The starting design is a 117-residue nanobody directed at a histidine phosphatase family protein from Flavobacteriaceae.

Target sequence: MKHLLTLILCVTFVNATPAQEATATSNKSIYYFIRHAEKDKSNKNNKNPNLLMEGVLRAAKWSLVFDHIKFDAVYSTDYTRTRDTAKPTAEKNGLDLIIYAPQETDVQTFLEITKGQTVLVVGHSNTTPMFVNSILGTEKYQNMNDSQHANLYIVTITSSGEITDTLLVVE

Starting nanobody: EVQLVESGGGLVQPGGSLRLSCVGSGRTERPDYMGWYRQAPGQEPEFLARIALLGGTKYADSVKGRFTISRDLAKSTVYLQMDYLKPEDTAVYYCNAEWRLYGEDAWGQGTQVTVSS

This is the structural model for those sequences.
Amino acid sequence: MKHLLTLILCVTFVNATPAQEATATSNKSIYYFIRHAEKDKSNKNNKNPNLLMEGVLRAAKWSLVFDHIKFDAVYSTDYTRTRDTAKPTAEKNGLDLIIYAPQETDVQTFLEITKGQTVLVVGHSNTTPMFVNSILGTEKYQNMNDSQHANLYIVTITSSGEITDTLLVVE
Amino acid sequence: EVQLVESGGGLVQPGGSLRLSCVGSGRTERPDYMGWYRQAPGQEPEFLARIALLGGTKYADSVKGRFTISRDLAKSTVYLQMDYLKPEDTAVYYCNAEWRLYGEDAWGQGTQVTVSS
């Protein structure tokens, strides 16, 4: 004859009920990655050159390419050329730049912070494709050469975590 | 107005551990860096550790391997786990936050850590 063990589970009812059934949420994250526009190379000792006029025009062109996109955030590395490339788009969206350093970036932390957002990220010929590859989990994209300023990497992450990517060239 | 509040300090024996917490409030923009400094009486403040907005960490050589910075983004809290504490670690520990775009930083009031037999 087995002993009837009555486990009295004293459950303190927490009356706080989350109200999450009332709304559908957008969980899609959309990332737009570009390199800084054309920089002045006339002084090789200047580690932080300005954009050339061609680069200023390309920065403005990016803001037109993105004209029907509402960004939630605009990230830039801390160089004059990257900030000035990002600025026309950030200003159109009423956003301040968020400064980041590639060497201080944990990609999973970035994806967590930006979950459900539409984000522009401005970087460099090497770190931009590296950032995209890190999100994809594969070495899909090579470094851009010095003359490439027209690449647009688009990465979408669904709420289920499915990742897609597209590379466009916007001359 | 930004406020940073440290907690978790106290008296601990040599070889012991403590975890400091720093809770931030008063600004919606996350800082570019959060970090920890300490100052012992009669000494200059010493950088210990920081964590960047996007997760990268940096440590002073004097504490590397013994101290670990971490955070909980949902709670706006940064932590300093301190292991293998030595009497030389006795100091007031300060939390710091930095917003580089604005040229601003904020400091907590500090929490005392005393390592003594």
């Amino acid at each position: 004859m087995k002993h009837l063990l009555t486990l009295i589970l004293c459950v303190t009812f927490v009356n706080a009920t989350p109200a999450q059934e009332a709304t559908a949420t957008s969980n899609k994250s959309i990332y737009y990655f570009i390199r800084h526009a054309e920089k002045d190379k006339s002084n090789k000792n200047n580690k932080n050159p300005n954009l050339l006029m061609e680069g200023v025009l390309r920065a403005a062109k990016w803001s037109l390419v993105f004209d029907h996109i509402k960004f939630d955030a605009v990230y830039s590395t801390d160089y004059t050329r990257t900030r000035d490339t990002a600025k026309p788009t950030a200003e159109k969206n009423g956003l301040d730049l968020i400064i980041y350093a590639p060497q201080e970036t944990d990609v999973q932390t970035f994806l967590e912070i930006t979950k459900g957002q539409t984000v522009l990220v401005v970087g460099h010929s090497n770190t931009t494709p590296m950032f995209v590859n890190s999100i994809l989990g594969t070495e899909k994209y090579q470094n851009m050469n010095d003359s490439q300023h027209a690449n647009l990497y688009i990465v979408t992450i669904t709420s289920s975590g499915e990742i897609t990517d597209t590379l466009l060239v916007v001359e | 107005e930004v406020q940073l509040v440290e907690s978790g300090g106290g008296l601990v024996q040599p070889g012991g551990s403590l975890r400091l917490s720093c809770v931030g409030s008063g600004r919606t923009e996350r800082p570019d860096y959060m970090g920890w400094y300490r100052q012992a009486p009669g000494q200059e403040p010493e950088f210990l550790a920081r964590i960047a907005l996007l997760g990268g960490t940096k440590y002073a050589d004097s504490v590397k391997g013994r101290f670990t910075i971490s955070r909980d983004l949902a709670k706006s809290t940064v932590y300093l786990q301190m292991d293998y504490l030595k009497p030389e670690d006795t100091a007031v520990y300060y939390c710091n936050a930095e917003w580089r775009l604005y040229g601003e930083d904020a400091w907590g009031q500090g929490t005392q850590v005393t390592v003594s037999s």

Numbering is sequential along each chain, not by an antibody scheme. All structures and effects come from computational prediction, and none has been confirmed by experiment.

The binder's CDR2 places Leu54 among the target's Tyr75, Tyr100, Thr105 and Phe110, with its backbone hydrogen-bonded to Asp106. Target Glu104 meets binder Tyr33, Arg50, Ala52 and Gly56, while framework Leu73 rests on target Ile113. In CDR3, Arg100 forms a salt bridge with target Asp78, and Tyr102 hydrogen-bonds to target Asp96. This design is the first reference, the best so far against which each step is compared.

## Step 1: CDR2 leucines

The pair p.Leu53His+p.Leu54Gly is predicted to be severely damaging. No reliable pose remains. Glycine removes the side chain that sat among the target's aromatic rings, and histidine brings polarity near target Ile98 and Ile113. Either could be responsible.

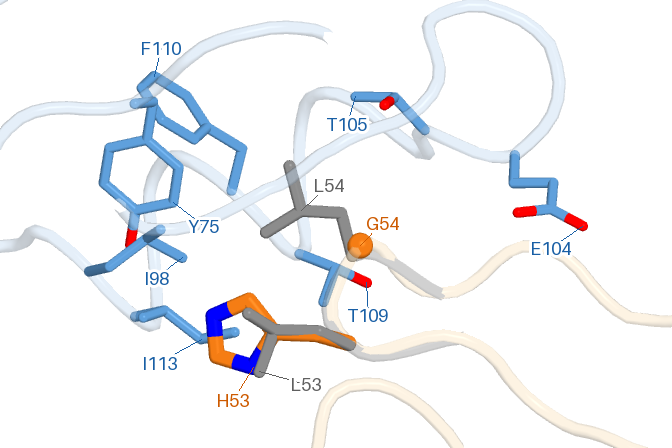
p.Leu53His+p.Leu54Gly overlaid on the earlier pose near target Tyr75, Phe110 and Ile113, with old side chains gray, new ones orange and target residues blue. The close-ups each come from a single predicted structure, whose polar contacts are dashed; the text follows the consensus of the predictions, so the two can differ.

## Step 2: positions 54 and 102

With p.Leu54Phe+p.Tyr102Arg, the modelled interface improves. Binder Phe54 keeps leucine's contacts and also reaches target Ile113, while Arg102 replaces the hydrogen bond to target Asp96 with a salt bridge. Fuller hydrophobic packing and charge pairing are both plausible gains, though their shares are unknown. Both edits enter the reference.

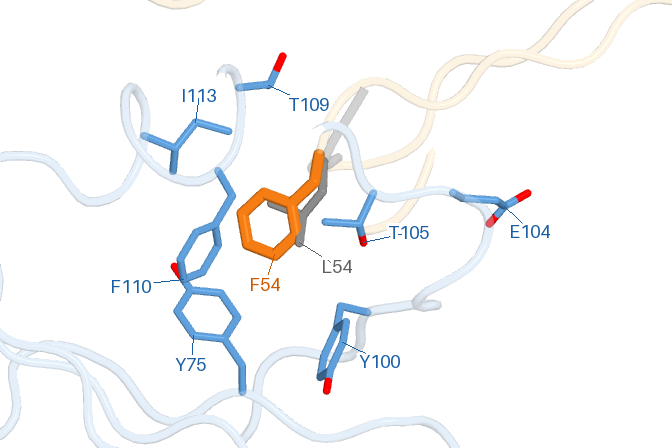
p.Leu54Phe beside target Tyr75, Tyr100, Phe110 and Ile113.

## Step 3: positions 56 and 101

The variant p.Gly56Asn+p.Leu101Phe is far less likely to bind, by the model. It finds no dependable placement. Binder Gly56 made a backbone hydrogen bond to target Glu104, and Leu101 lay against target Arg83, Leu97 and Ile99. Larger residues may crowd either site.

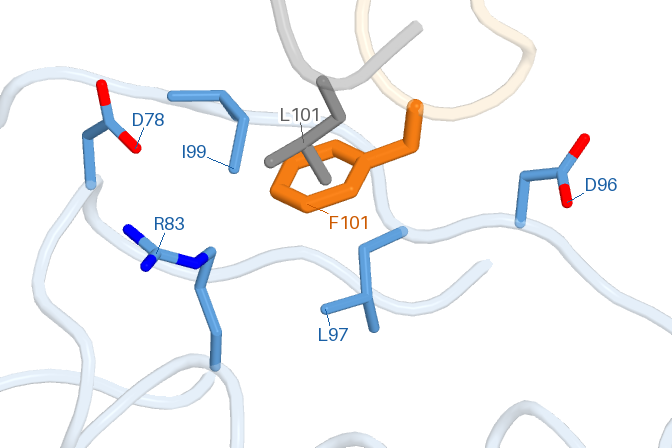
p.Leu101Phe near target Arg83, Leu97 and Ile99.

## Step 4: positions 30 and 54

The modelled interface deteriorates sharply with p.Arg30Met+p.Phe54Tyr, leaving the pose uncertain. Binder Arg30 only grazed target Ile113, whereas Phe54 was closely packed. Tyrosine's hydroxyl may be hard to accommodate there, although the methionine could also contribute.

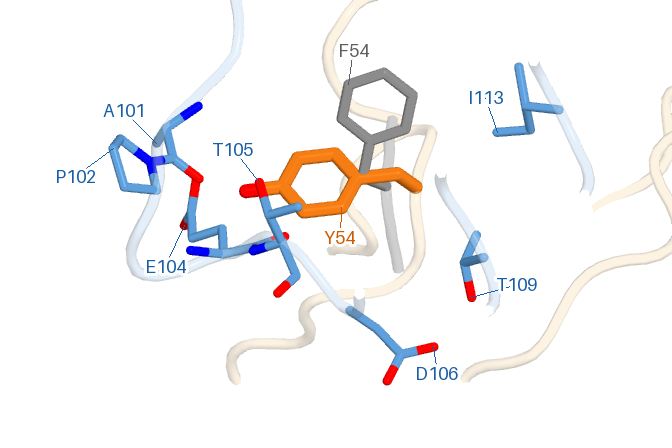
p.Phe54Tyr overlaid on the earlier pose near target Glu104, Thr105 and Asp106.

## Step 5: positions 30 and 55

Combining p.Arg30Trp+p.Gly55Leu is predicted to be highly damaging, and no convincing complex forms. Binder Arg30 had only marginal contact with the target, as did Gly55 near Glu104 and Thr109, so lost contacts explain little. Added bulk or reduced loop flexibility might be the cause.

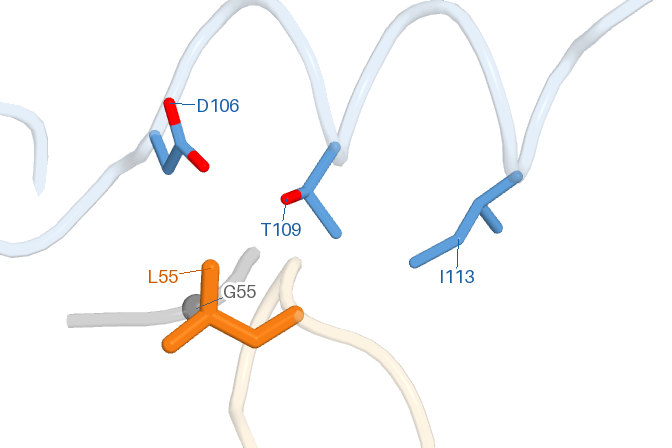
p.Gly55Leu near target Asp106, Thr109 and Ile113.

## Step 6: CDR3 arginines

After p.Arg100Phe+p.Arg102Tyr, the nanobody is much less likely to bind, by the model. Its placement becomes unreliable, and neither ring can replace the salt bridges to target Asp78 and Asp96. The starting design docked with Tyr102, which casts suspicion on position 100 or on losing both charges together.

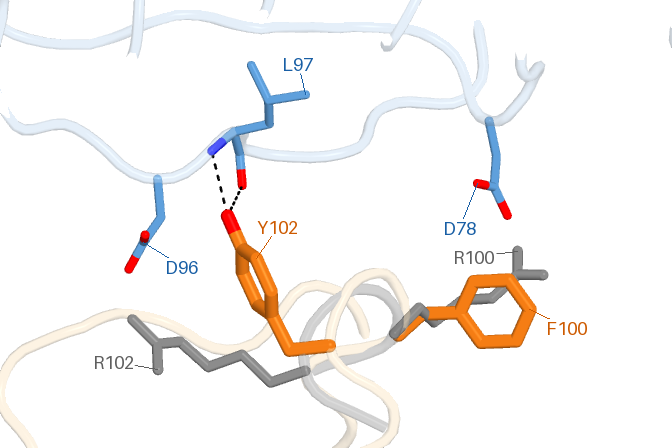
p.Arg100Phe+p.Arg102Tyr near target Asp78 and Asp96.

## Step 7: positions 54 and 102

With p.Phe54Ile+p.Arg102Leu, the modelled interface deteriorates drastically. No pose is well supported. The binder gives up both the ring beside target Phe110 and the charge paired with target Asp96, and this step cannot separate the two losses.

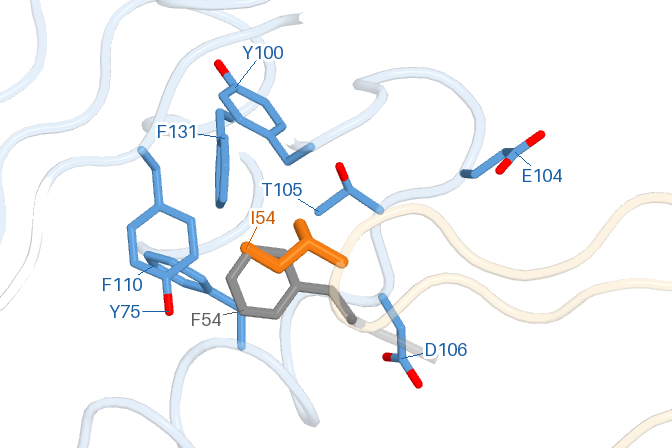
p.Phe54Ile near target Tyr75, Tyr100 and Phe110.

## Step 8: positions 50 and 56

The prediction for p.Arg50Asp+p.Gly56His is strongly damaging, with no settled pose. Both original binder residues held target Glu104, by a salt bridge and a backbone hydrogen bond respectively. Aspartate would be expected to repel that glutamate, and histidine may obstruct the backbone's approach.

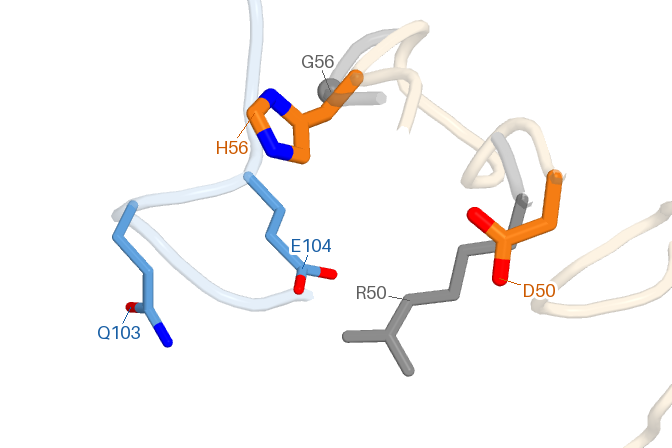
p.Arg50Asp+p.Gly56His near target Gln103 and Glu104.

## Step 9: positions 53 and 54

By the model, p.Leu53Gly+p.Phe54Tyr makes binding far less likely. Docking is again uncertain. Binder Leu53 only brushed the target around Ile98 and Ile113, though it may support the loop. A second failure involving Tyr54 strengthens the case against its hydroxyl without isolating it.

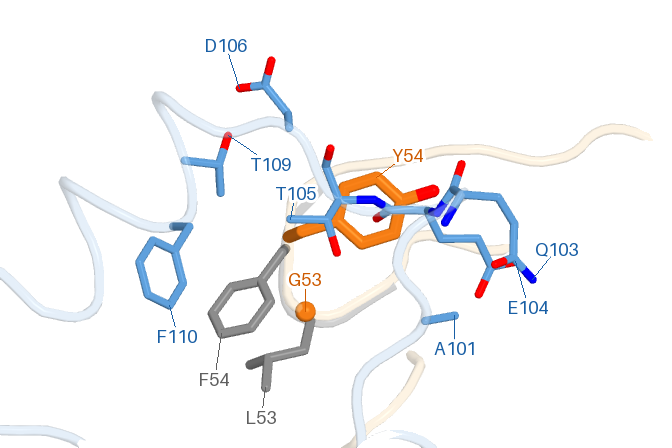
p.Leu53Gly+p.Phe54Tyr overlaid on the earlier pose near target Glu104, Thr105 and Phe110.

## Step 10: position 54

On its own, p.Phe54Ile is predicted to be severely damaging. The pose loses its support, so this edit would suffice to explain step 7. Since its isomer leucine docked in the starting design, shape probably matters: isoleucine branches next to the backbone and may fit poorly between target Tyr75, Tyr100 and Phe110.

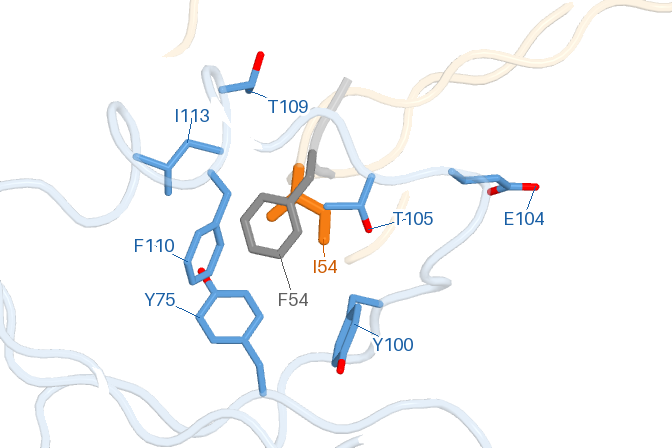
p.Phe54Ile among target Tyr75, Tyr100, Thr105 and Phe110.

## Step 11: position 52

The modelled interface deteriorates greatly under p.Ala52Leu, and no trustworthy arrangement emerges. Binder Ala52 sat directly against target Glu104. The likely reading is that this space admits a methyl group but not leucine.

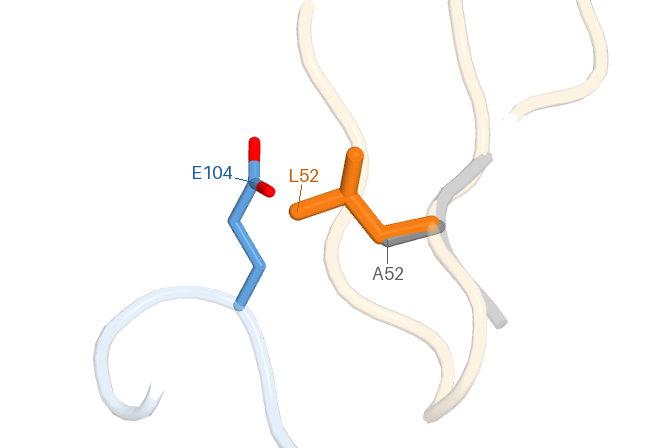
p.Ala52Leu overlaid on the earlier pose beside target Glu104.

## Step 12: positions 29 and 55

A binder carrying p.Glu29Tyr+p.Gly55Asn is much less likely to bind, by the model. It has no clear pose, despite shedding Glu29's negative charge near target Asp96. As in step 5, binder Gly55 is replaced, hinting that the loop needs glycine, though Tyr29 may be at fault.

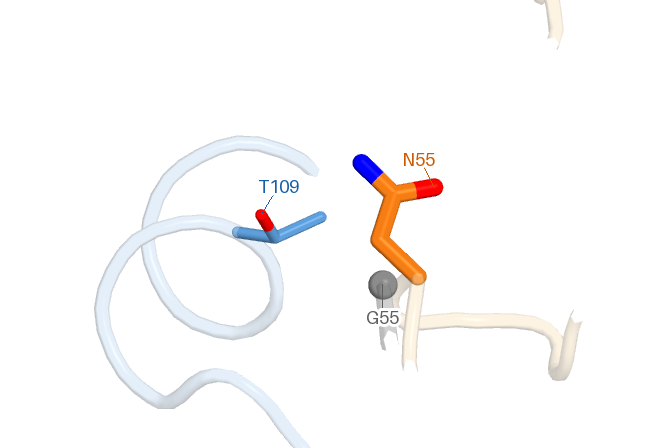
p.Gly55Asn near target Thr109.

## Step 13: position 32

The edit p.Asp32Ser is predicted to be very damaging. Binder Asp32 lightly touched target Ile98 and Ile99, and serine keeps no stable contact. Elsewhere, binder Leu101 loses its packing on Ile99, and Glu29 no longer lies near Asp96. Such wider shifts suggest that Asp32 helps position the binder's loops.

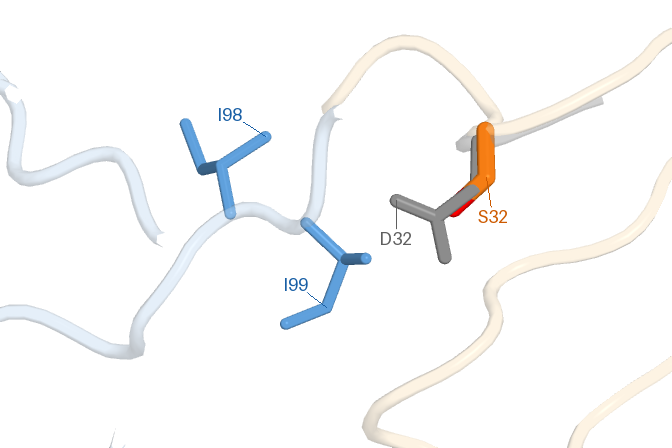
p.Asp32Ser near target Ile98 and Ile99.

## Step 14: position 101

The edit p.Leu101Ala is predicted to be advantageous. Alanine keeps leucine's packing on target Leu97 and Ile99, and contact with Arg83 becomes a hydrogen bond through the binder's backbone. Binder Asp32 now packs against Ile99 and hydrogen-bonds to its backbone, while Leu53 settles on target Ile113. The smaller side chain apparently allows a closer fit, and it joins the reference.

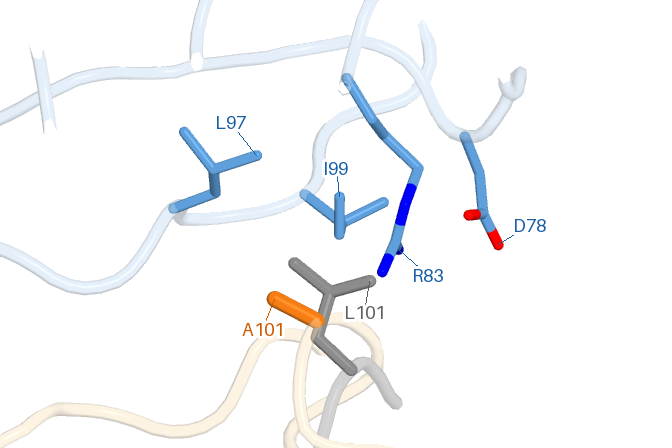
p.Leu101Ala beside target Arg83, Leu97 and Ile99.

## Step 15: positions 33 and 55

With p.Tyr33Pro+p.Gly55Leu, the modelled interface deteriorates severely. The nanobody adopts a different pose. Binder Tyr33 packed on and hydrogen-bonded to target Glu104, whereas proline has no lasting contact and Leu55 only skims that glutamate. Both edits also restrict the backbone, so either may drive the shift.

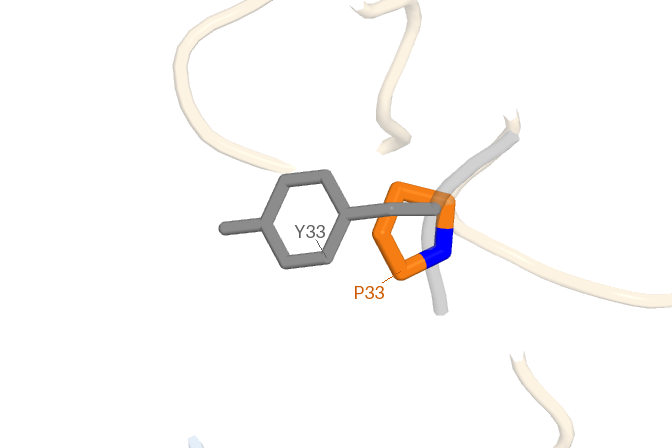
p.Tyr33Pro, with the old binder overlaid on the new pose and no target residue close enough to draw.

## Step 16: position 54

By the model, p.Phe54Ser leaves the nanobody less likely to bind. Serine keeps the backbone bond to target Asp106 and contact with Thr105, adding hydrogen bonds to Thr105 and the Glu104 backbone. However, packing on target Tyr75, Tyr100, Phe110 and Ile113 disappears, and binder Tyr33 releases Glu104. The polar gains seem insufficient to replace the buried ring.

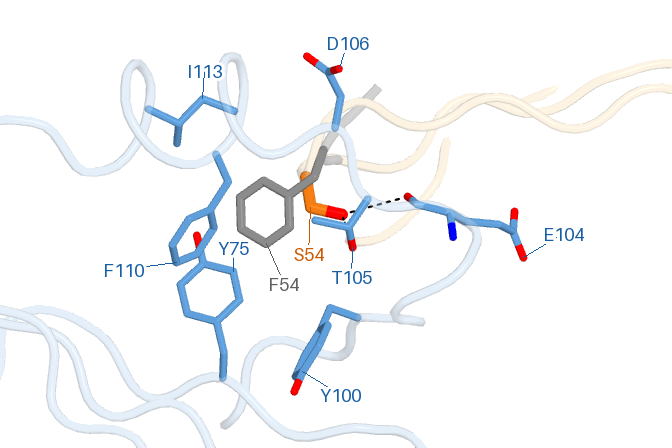
p.Phe54Ser near target Tyr75, Glu104, Thr105 and Phe110.

## Step 17: position 29

The edit p.Glu29His is predicted to be tolerated, with essentially no change. Histidine removes the like-charge approach to target Asp96 and rests on Ile98 instead. That sounds helpful, but the contacts do not explain why no gain follows. The reference keeps Glu29.

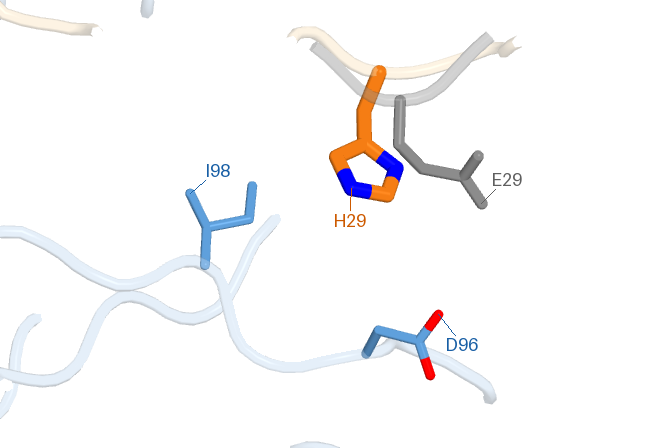
p.Glu29His near target Asp96 and Ile98.

## What the target wants

The best design is the step 14 reference, carrying p.Leu54Phe+p.Leu101Ala+p.Tyr102Arg. It has a confidently modelled interface and is predicted to be far more likely to bind than the start.

Final nanobody: EVQLVESGGGLVQPGGSLRLSCVGSGRTERPDYMGWYRQAPGQEPEFLARIALFGGTKYADSVKGRFTISRDLAKSTVYLQMDYLKPEDTAVYYCNAEWRARGEDAWGQGTQVTVSS

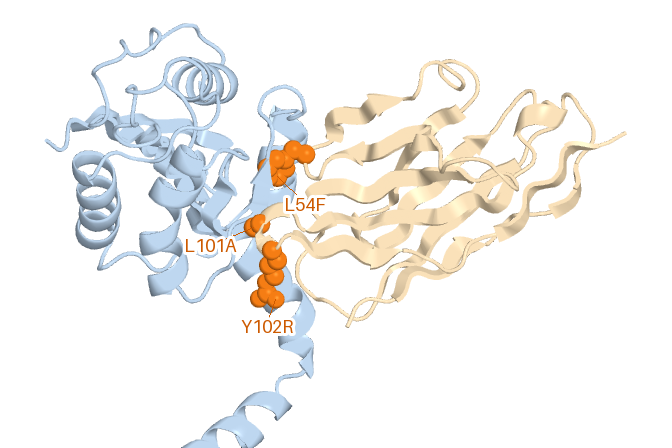
The final complex, with the target pale blue, the binder pale orange and side chains that differ from the start as orange spheres.

The predictions favor phenylalanine at binder position 54, filling the hydrophobic site where target strand residues Tyr75 and Tyr100 meet helical Phe110 and Ile113. Around target Glu104, they favor keeping binder Tyr33, positive Arg50 and small Ala52.

Along the target's Leu97 to Ile99 stretch, they favor binder Asp32 and a small Ala101. Arg102 suits target Asp96, though its benefit is never isolated. Arg100 also seems worth keeping, although in the final model it packs on Ile99 rather than pairing with Asp78.

The predictions argue against isoleucine or serine at 54, leucine at 52 and serine at 32. On weaker evidence from paired edits, they also discourage Tyr54, a negative charge at 50 and replacing Gly55 or Gly56.